Mutating a nanobody against a bacterial cupin protein

The starting design was a 118-residue nanobody (VHH) modelled against the β-strands of its target, a bacterial cupin domain-containing protein. All structures and binding effects described here were computed rather than measured.

Target sequence: MGSSLERIISTGQTTPAGEWYDQDTDEWVILLQGEAEISYADGSTIKLGKGDYVFIPAHQKHRIEYTTSEPACLWLAVHVNKGNPERN

Starting nanobody: QVKLEESGGGLVQAGGSLRLSCAASGRTSSLLLVGWFRQTPGKERELVAAINLDRGSTHYADSVKGRFTISRDNAKSTVYLQMNSLKPEDTAVYYCAAVDVEEVELYWGPGTQVTVSS

This is the structural model for those sequences.
């Protein structure tokens, strides 16, 4: 089954220009406080407010365009492992 | 503290419909996000649909958009997946999962088999 869950606080952090997140697990990412925007390599974007969530499949490149600092963003990230084998 | 139980699976012909239920029992007041996942032998588990229990906002995998609908009945602590226009490719074990935001826990049900024959 392999899954994990973590609580994250961010305060205006964004993904550095030209960089992308690309991880080996599927994620549910839930914003519990604050506002944020995520963009994907295909040019699409999603804005998140309190109670919004996004599911990001493994290896779907994404970046954080903004997060608020007042209020700080409180995230809940749920990592769901896919069945074996996984890629490095 | 939370138990999930899926029901409604079974055998159906292509083009048919099934409605899955995920009933939650126990301390359900802090569940926020419920999703349906599916897995076929030899393949990776994939998210099918998800719903926020407070706001009602939904998300669907591209492969099921327009055919599947997730909904909730908070009074019964139950989430549904209406599956229409079923294809043999939808054959899988379907699992529900729920996120408890106060306990910071993820709960899984035992799964229900859906088989779509051509």

Residues are numbered sequentially along each chain, not by an antibody scheme. The nanobody's Leu33, in CDR1, and Val99, in CDR3, covered a hydrophobic patch around target Trp28 and Ile30. CDR2 formed hydrogen bonds along target Lys50 to Tyr53, other CDR3 residues reached target Leu5, Leu32 and Val78, and the framework added contacts of its own. Every mutation was made in the nanobody. Each mutant was built on and compared with the best design so far, called the reference.

Leu33Arg replaced a side chain that rested on target Trp28, Ile30 and Tyr53. Its predicted effect on binding was a probable impairment. The mutant could not be placed reliably on the target, perhaps because burying a charge in this patch is costly.

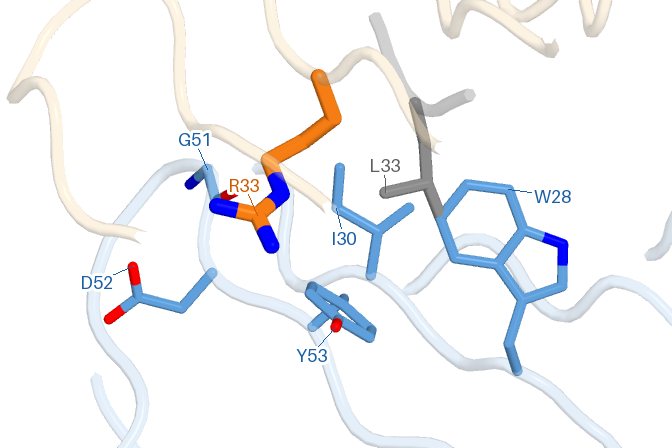
Leu33Arg, with the old side chain in gray, the new one in orange, and target residues including Trp28, Ile30 and Tyr53 in blue. Dashes in these pictures mark polar contacts in a single prediction; the text goes by what most predictions agree on, which may be fewer bonds.

Leu33Met+Thr58Arg+His59Gly changed the same leucine, a threonine that grazed target Tyr53, and a histidine lying against target Tyr53 and Phe55. Taken together, these mutations appeared to disfavor binding in the model. No dependable pose emerged. Glycine may have left the target's aromatic rings uncovered, although its effect was not isolated.

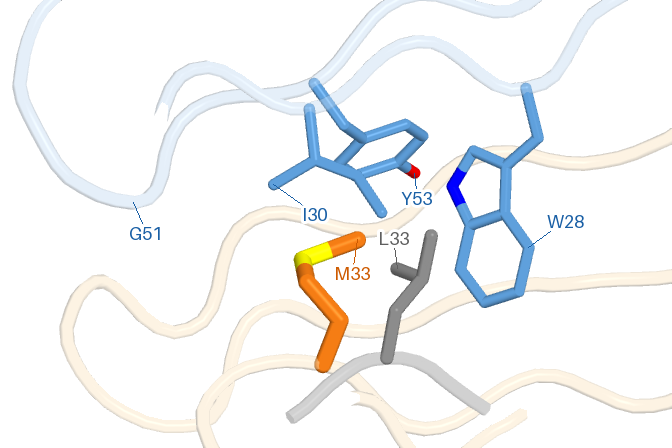
Leu33Met beside target Trp28, Ile30 and Tyr53.

In Asn52Ser+Val99His+Glu102Lys, the asparagine had hydrogen-bonded to the backbone of target Gly51 and touched target Tyr53, the valine had covered target Trp28 and Ile30, and the glutamate had no steady partner. The computed outcome, relative to the reference, was a loss. The new contacts were uncertain, but a polar histidine may fit the hydrophobic patch less well than valine.

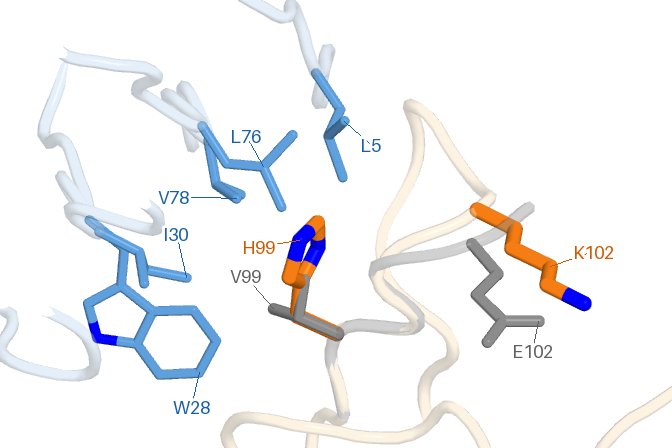
Val99His+Glu102Lys laid onto the reference pose, with target Leu5, Trp28 and Ile30.

Ser57Thr altered a residue whose backbone hydrogen-bonded to target Tyr53. Applied to this nanobody, it was predicted to be neutral for binding, and it was not kept. The bond persisted, presumably because it did not depend on the side chain.

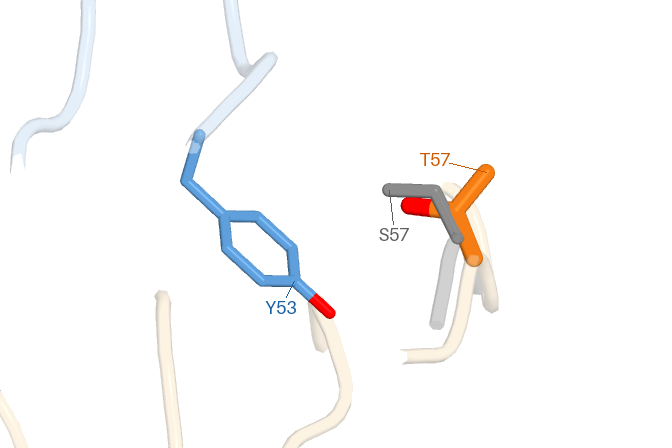
Ser57Thr beside target Tyr53.

Leu33Ile+Asn52His+His59Trp changed three residues that all leaned on target Tyr53. The combination was expected to weaken the complex. No pose could be trusted, so crowding by the larger rings at positions 52 and 59 remained only a possible explanation.

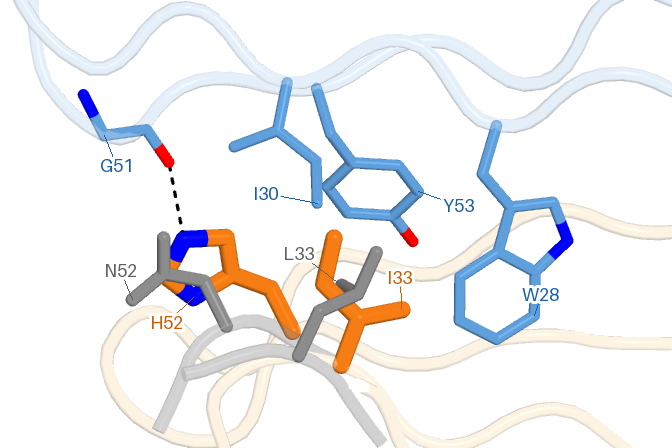
Leu33Ile+Asn52His with target Trp28, Ile30, Gly51 and Tyr53.

Ile51Trp+Thr58Asp+Val101Ile replaced two residues that only brushed target Tyr53 and a valine that met target Leu32. This mutant showed reduced predicted binding. Its placement was unresolved, and the original contacts did not explain the loss.

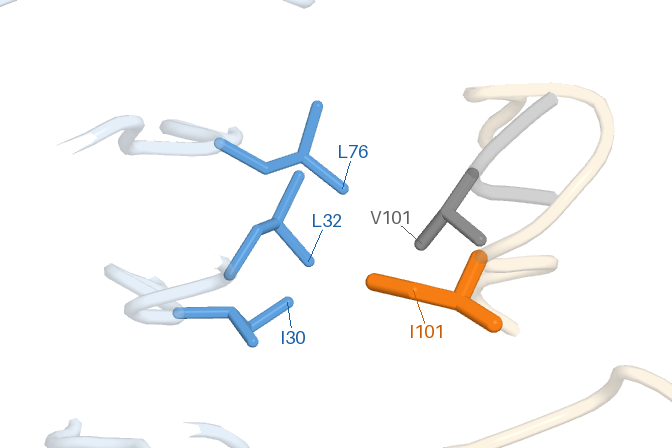
Val101Ile with target Ile30, Leu32 and Leu76.

Arg55Ser replaced an arginine that formed a salt bridge with target Asp52 and a hydrogen bond to the backbone of target Lys50. The prediction was probably no change, and the starting design remained the reference. Serine made no steady contact, which suggested that the arginine's interactions were worth little, as is common where water competes for polar groups.

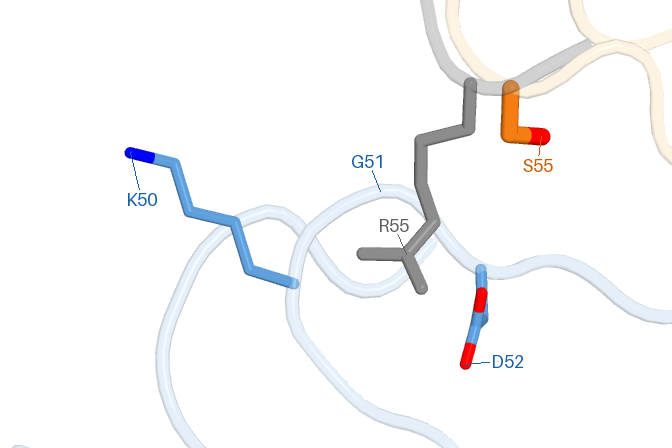
Arg55Ser with target Lys50, Gly51 and Asp52.

Ser57Asn+His59Gln+Ala97Pro changed the serine bonded to target Tyr53, the histidine on target Tyr53 and Phe55, and a CDR3 alanine at the fringe of target Trp28. As a set, these appeared to favor binding in the model, and the mutant became the reference. Asn57 kept the backbone bond, while Gln59 formed its own to target Tyr53 but left target Phe55. Elsewhere, nanobody Asn52 lost its packing against target Tyr53, and nanobody Glu44 lost a salt bridge with target Lys82 and approached the like-charged target Asp26. The added backbone bond or stiffening by proline may have outweighed these costs.

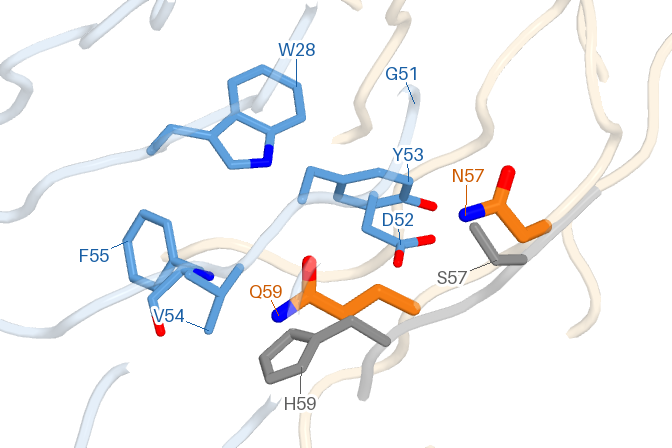
Ser57Asn+His59Gln with target Trp28, Tyr53 and Phe55.

Leu33Tyr+Val34Tyr+Gln59His replaced the leucine on the hydrophobic patch and a valine that skimmed target Trp28, and returned the glutamine on target Tyr53 to histidine. The computed outcome was a large gain, making this mutant the reference. Tyr33 retained the leucine's partners and also reached target Gly51, hydrogen-bonding to its backbone. His59 regained target Phe55 while keeping the backbone bond, and Tyr34 remained marginal to the interface. Tyrosine plausibly suited position 33 because its ring covers nonpolar surface while its hydroxyl can bond at the rim, though the gain belonged to all three mutations together.

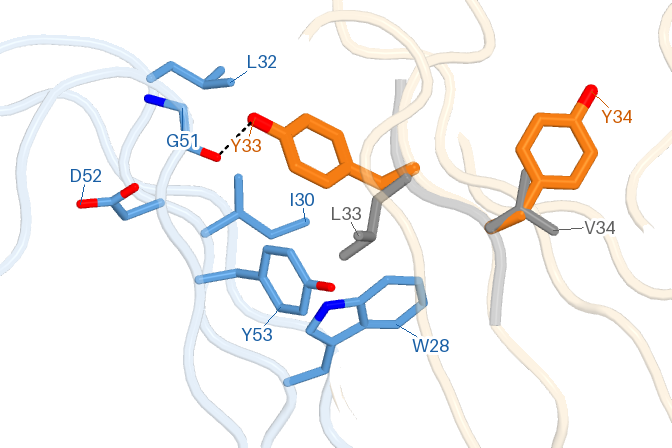
Leu33Tyr+Val34Tyr with target Trp28, Ile30, Gly51 and Tyr53.

Tyr33Asn+Asn52Arg+His59Tyr changed both residues bonded to target Gly51, along with the histidine on target Tyr53 and Phe55. It was predicted to be highly detrimental to binding. The model gave no reliable arrangement, possibly because asparagine was too small and polar to replace the ring at position 33.

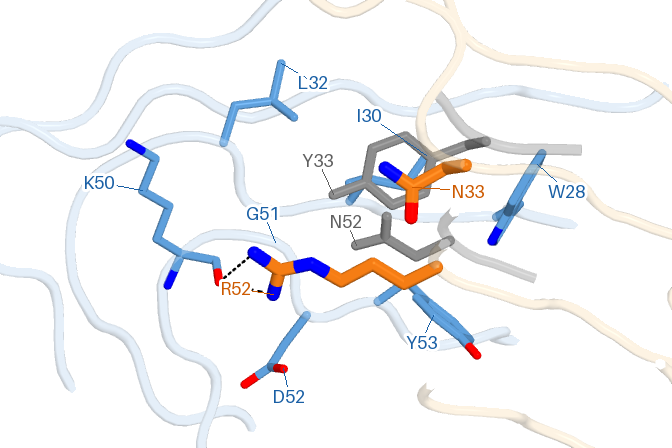
Tyr33Asn+Asn52Arg with target Trp28, Gly51, Asp52 and Tyr53.

Tyr34Met+His59Tyr+Leu106Ser altered the tyrosine near target Trp28, the same histidine, and a leucine lying on target Leu5 and Val78. It was expected to weaken the complex greatly, and its contacts could not be assigned. Serine may have given up useful hydrophobic packing, but His59Tyr, shared with the preceding mutant, was also a suspect.

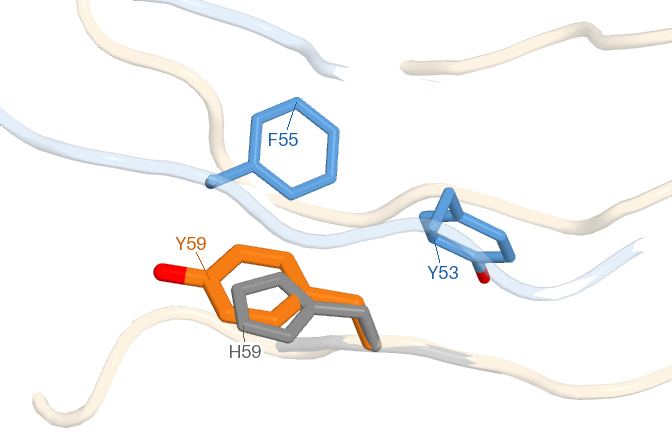
His59Tyr laid onto the reference pose, with target Tyr53 and Phe55.

Tyr33Leu+Tyr34Val+Arg55Ser reverted the two tyrosines by target Trp28 and removed the arginine paired with target Asp52. The mutant showed sharply reduced predicted binding and had no dependable pose. Because Arg55Ser had been neutral earlier and His59 was retained, the tyrosine pair probably accounted for much of the reference's advantage.

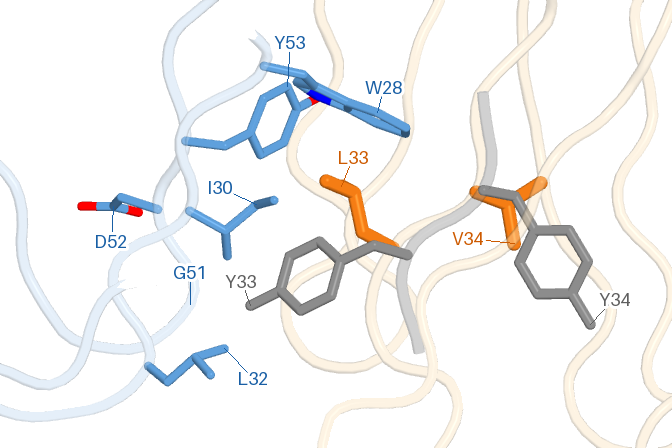
Tyr33Leu+Tyr34Val with target Trp28, Ile30, Gly51 and Tyr53.

Ala50Leu enlarged a CDR2 residue that touched target Trp28, Tyr53 and Phe55 and made a backbone hydrogen bond to that tyrosine. The prediction was a probable improvement, and the mutant became the reference. Leucine kept the same partners, and nanobody Asn52 again settled against target Tyr53. The larger side chain likely filled the space among the aromatic rings more completely.

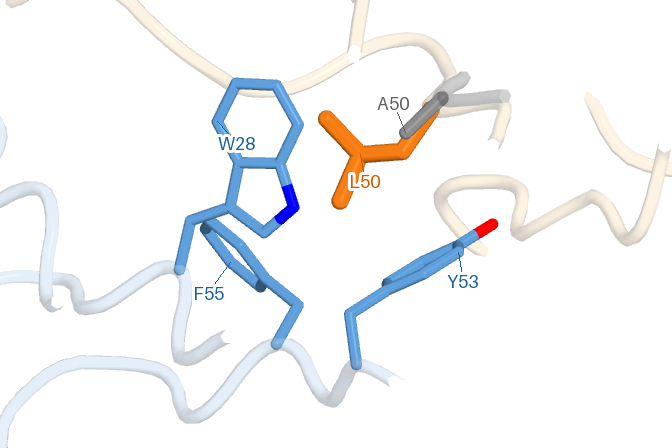
Ala50Leu among target Trp28, Tyr53 and Phe55.

Arg55Lys+Thr58Met+Val104Glu changed the arginine at target Lys50 and Asp52, the threonine near target Tyr53, and a valine on target Leu5, Arg7 and Leu76. Together they appeared neutral in the model and were not carried forward. Lys55 preserved the arginine's interactions, and Met58 stayed peripheral. Glu104 gained a salt bridge with target Arg7 but lost contact with target Leu5, changes that may have cancelled.

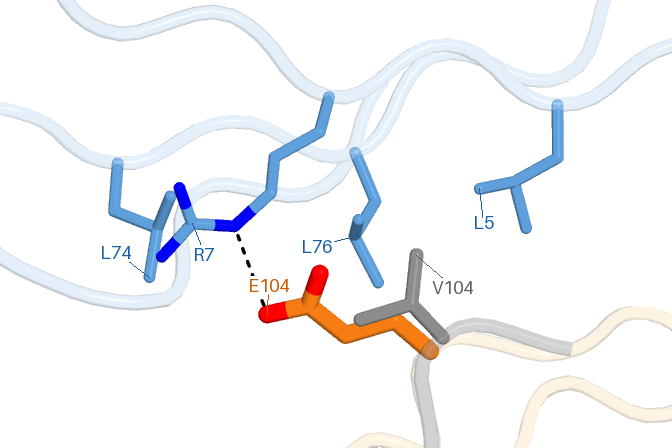
Val104Glu with target Leu5, Arg7 and Leu76.

Tyr33Glu+Tyr34Gln+Thr58Ser replaced the tyrosine on the hydrophobic patch and two residues in glancing contact with target Trp28 and Tyr53. Against the reference, the computed outcome was a large loss. No clear pose was found. As with arginine earlier, a charge at position 33 probably suited the patch poorly.

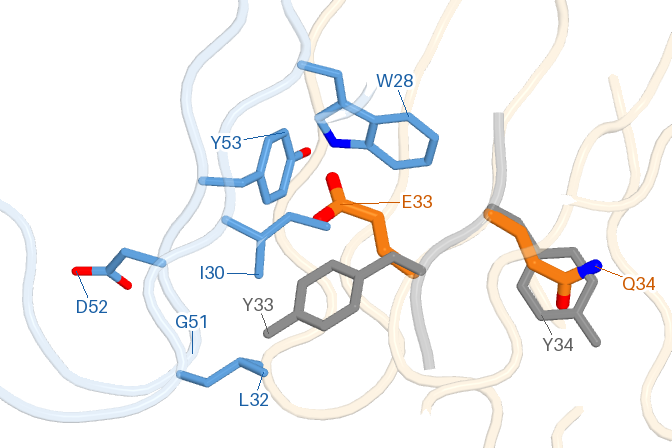
Tyr33Glu+Tyr34Gln laid onto the reference pose, with target Trp28, Ile30 and Tyr53.

Tyr33Val+Leu50Ser+Arg55Asn shortened two side chains on target Trp28 and Tyr53, as well as the partner of target Asp52. It was predicted to be strongly detrimental to binding. Val33 still touched the patch but no longer reached target Gly51. Ser50 added a hydrogen bond to target Tyr53 but lost target Phe55, and Asn55 formed no salt bridge. The new bond apparently could not repay the lost packing and polar contacts.

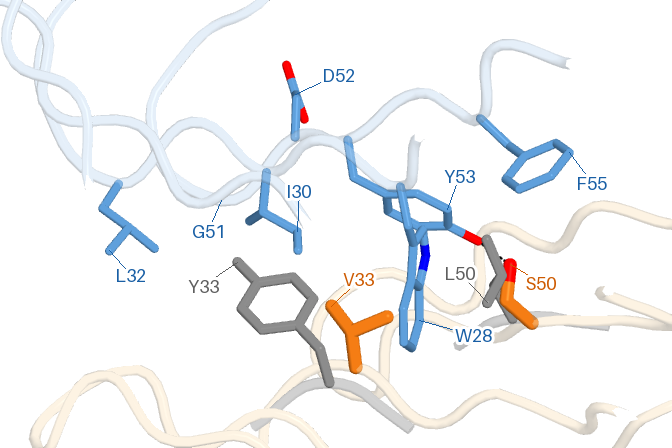
Tyr33Val+Leu50Ser with target Trp28, Gly51, Tyr53 and Phe55.

Tyr33Trp+Thr58Ile+Leu106Arg changed the tyrosine bonded to target Gly51, the threonine near target Tyr53, and the leucine on target Leu5 and Val78. It was expected to weaken the complex markedly, and its pose was uncertain. Tryptophan may have been too bulky, or arginine ill matched to the leucine's nonpolar partners.

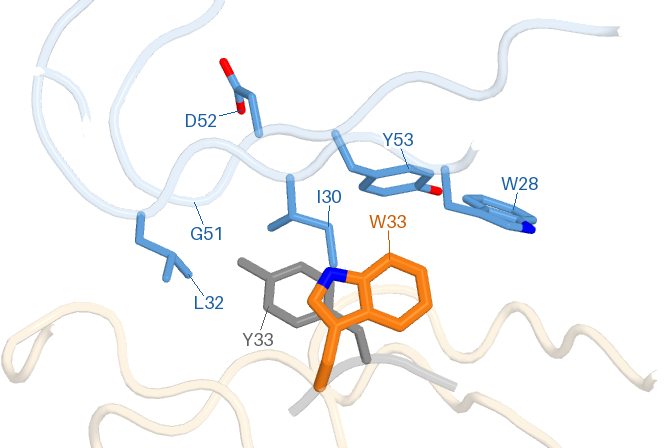
Tyr33Trp with target Trp28, Ile30, Gly51 and Tyr53.

Tyr33Phe+Asn52Asp+Leu106His altered both hydrogen-bond partners of target Gly51 and the same leucine. The mutant showed greatly reduced predicted binding, with no reliable placement. Phenylalanine lacks the tyrosine hydroxyl, aspartate might be repelled by target Asp52, and histidine is more polar than leucine, so any of the three could have contributed.

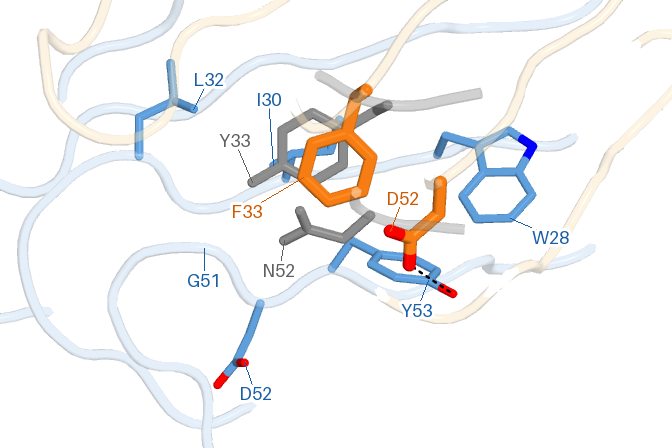
Tyr33Phe+Asn52Asp with target Trp28, Gly51, Asp52 and Tyr53.

The best design overall carried Leu33Tyr+Val34Tyr+Ala50Leu+Ser57Asn+Ala97Pro. It was predicted to bind far better than the starting nanobody, and its interface was modelled with confidence.

Final nanobody: QVKLEESGGGLVQAGGSLRLSCAASGRTSSLLYYGWFRQTPGKERELVALINLDRGNTHYADSVKGRFTISRDNAKSTVYLQMNSLKPEDTAVYYCPAVDVEEVELYWGPGTQVTVSS

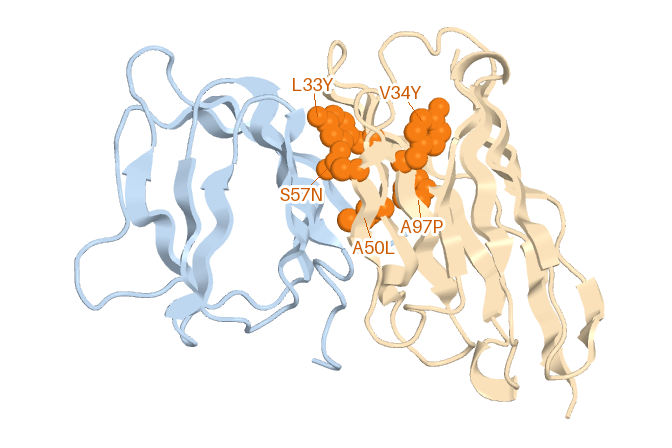
The final complex, with the target in pale blue, the nanobody in pale orange, and side chains that differ from the start as orange spheres.

The predictions favored a binder that covered target Trp28, Ile30, Tyr53 and Phe55 with nonpolar surface while hydrogen-bonding along target Gly51 to Tyr53. In the nanobody, this meant leucine rather than alanine at position 50, the only gain traced to a single mutation, and tyrosine at 33, supported as a pair with tyrosine at 34. Asn52 and the backbones of positions 50, 57 and 59 supplied further hydrogen bonds, although the separate worth of Asn57, His59 and Pro97 was not established. Aliphatic side chains at 99, 101 and 106 extended the packing, whereas positions 55 and 104 appeared more tolerant. The predictions disfavored charge at position 33 and, on the less direct evidence of combined mutations, any replacement of its tyrosine, larger rings at 59, and polar side chains at 50, 99 or 106.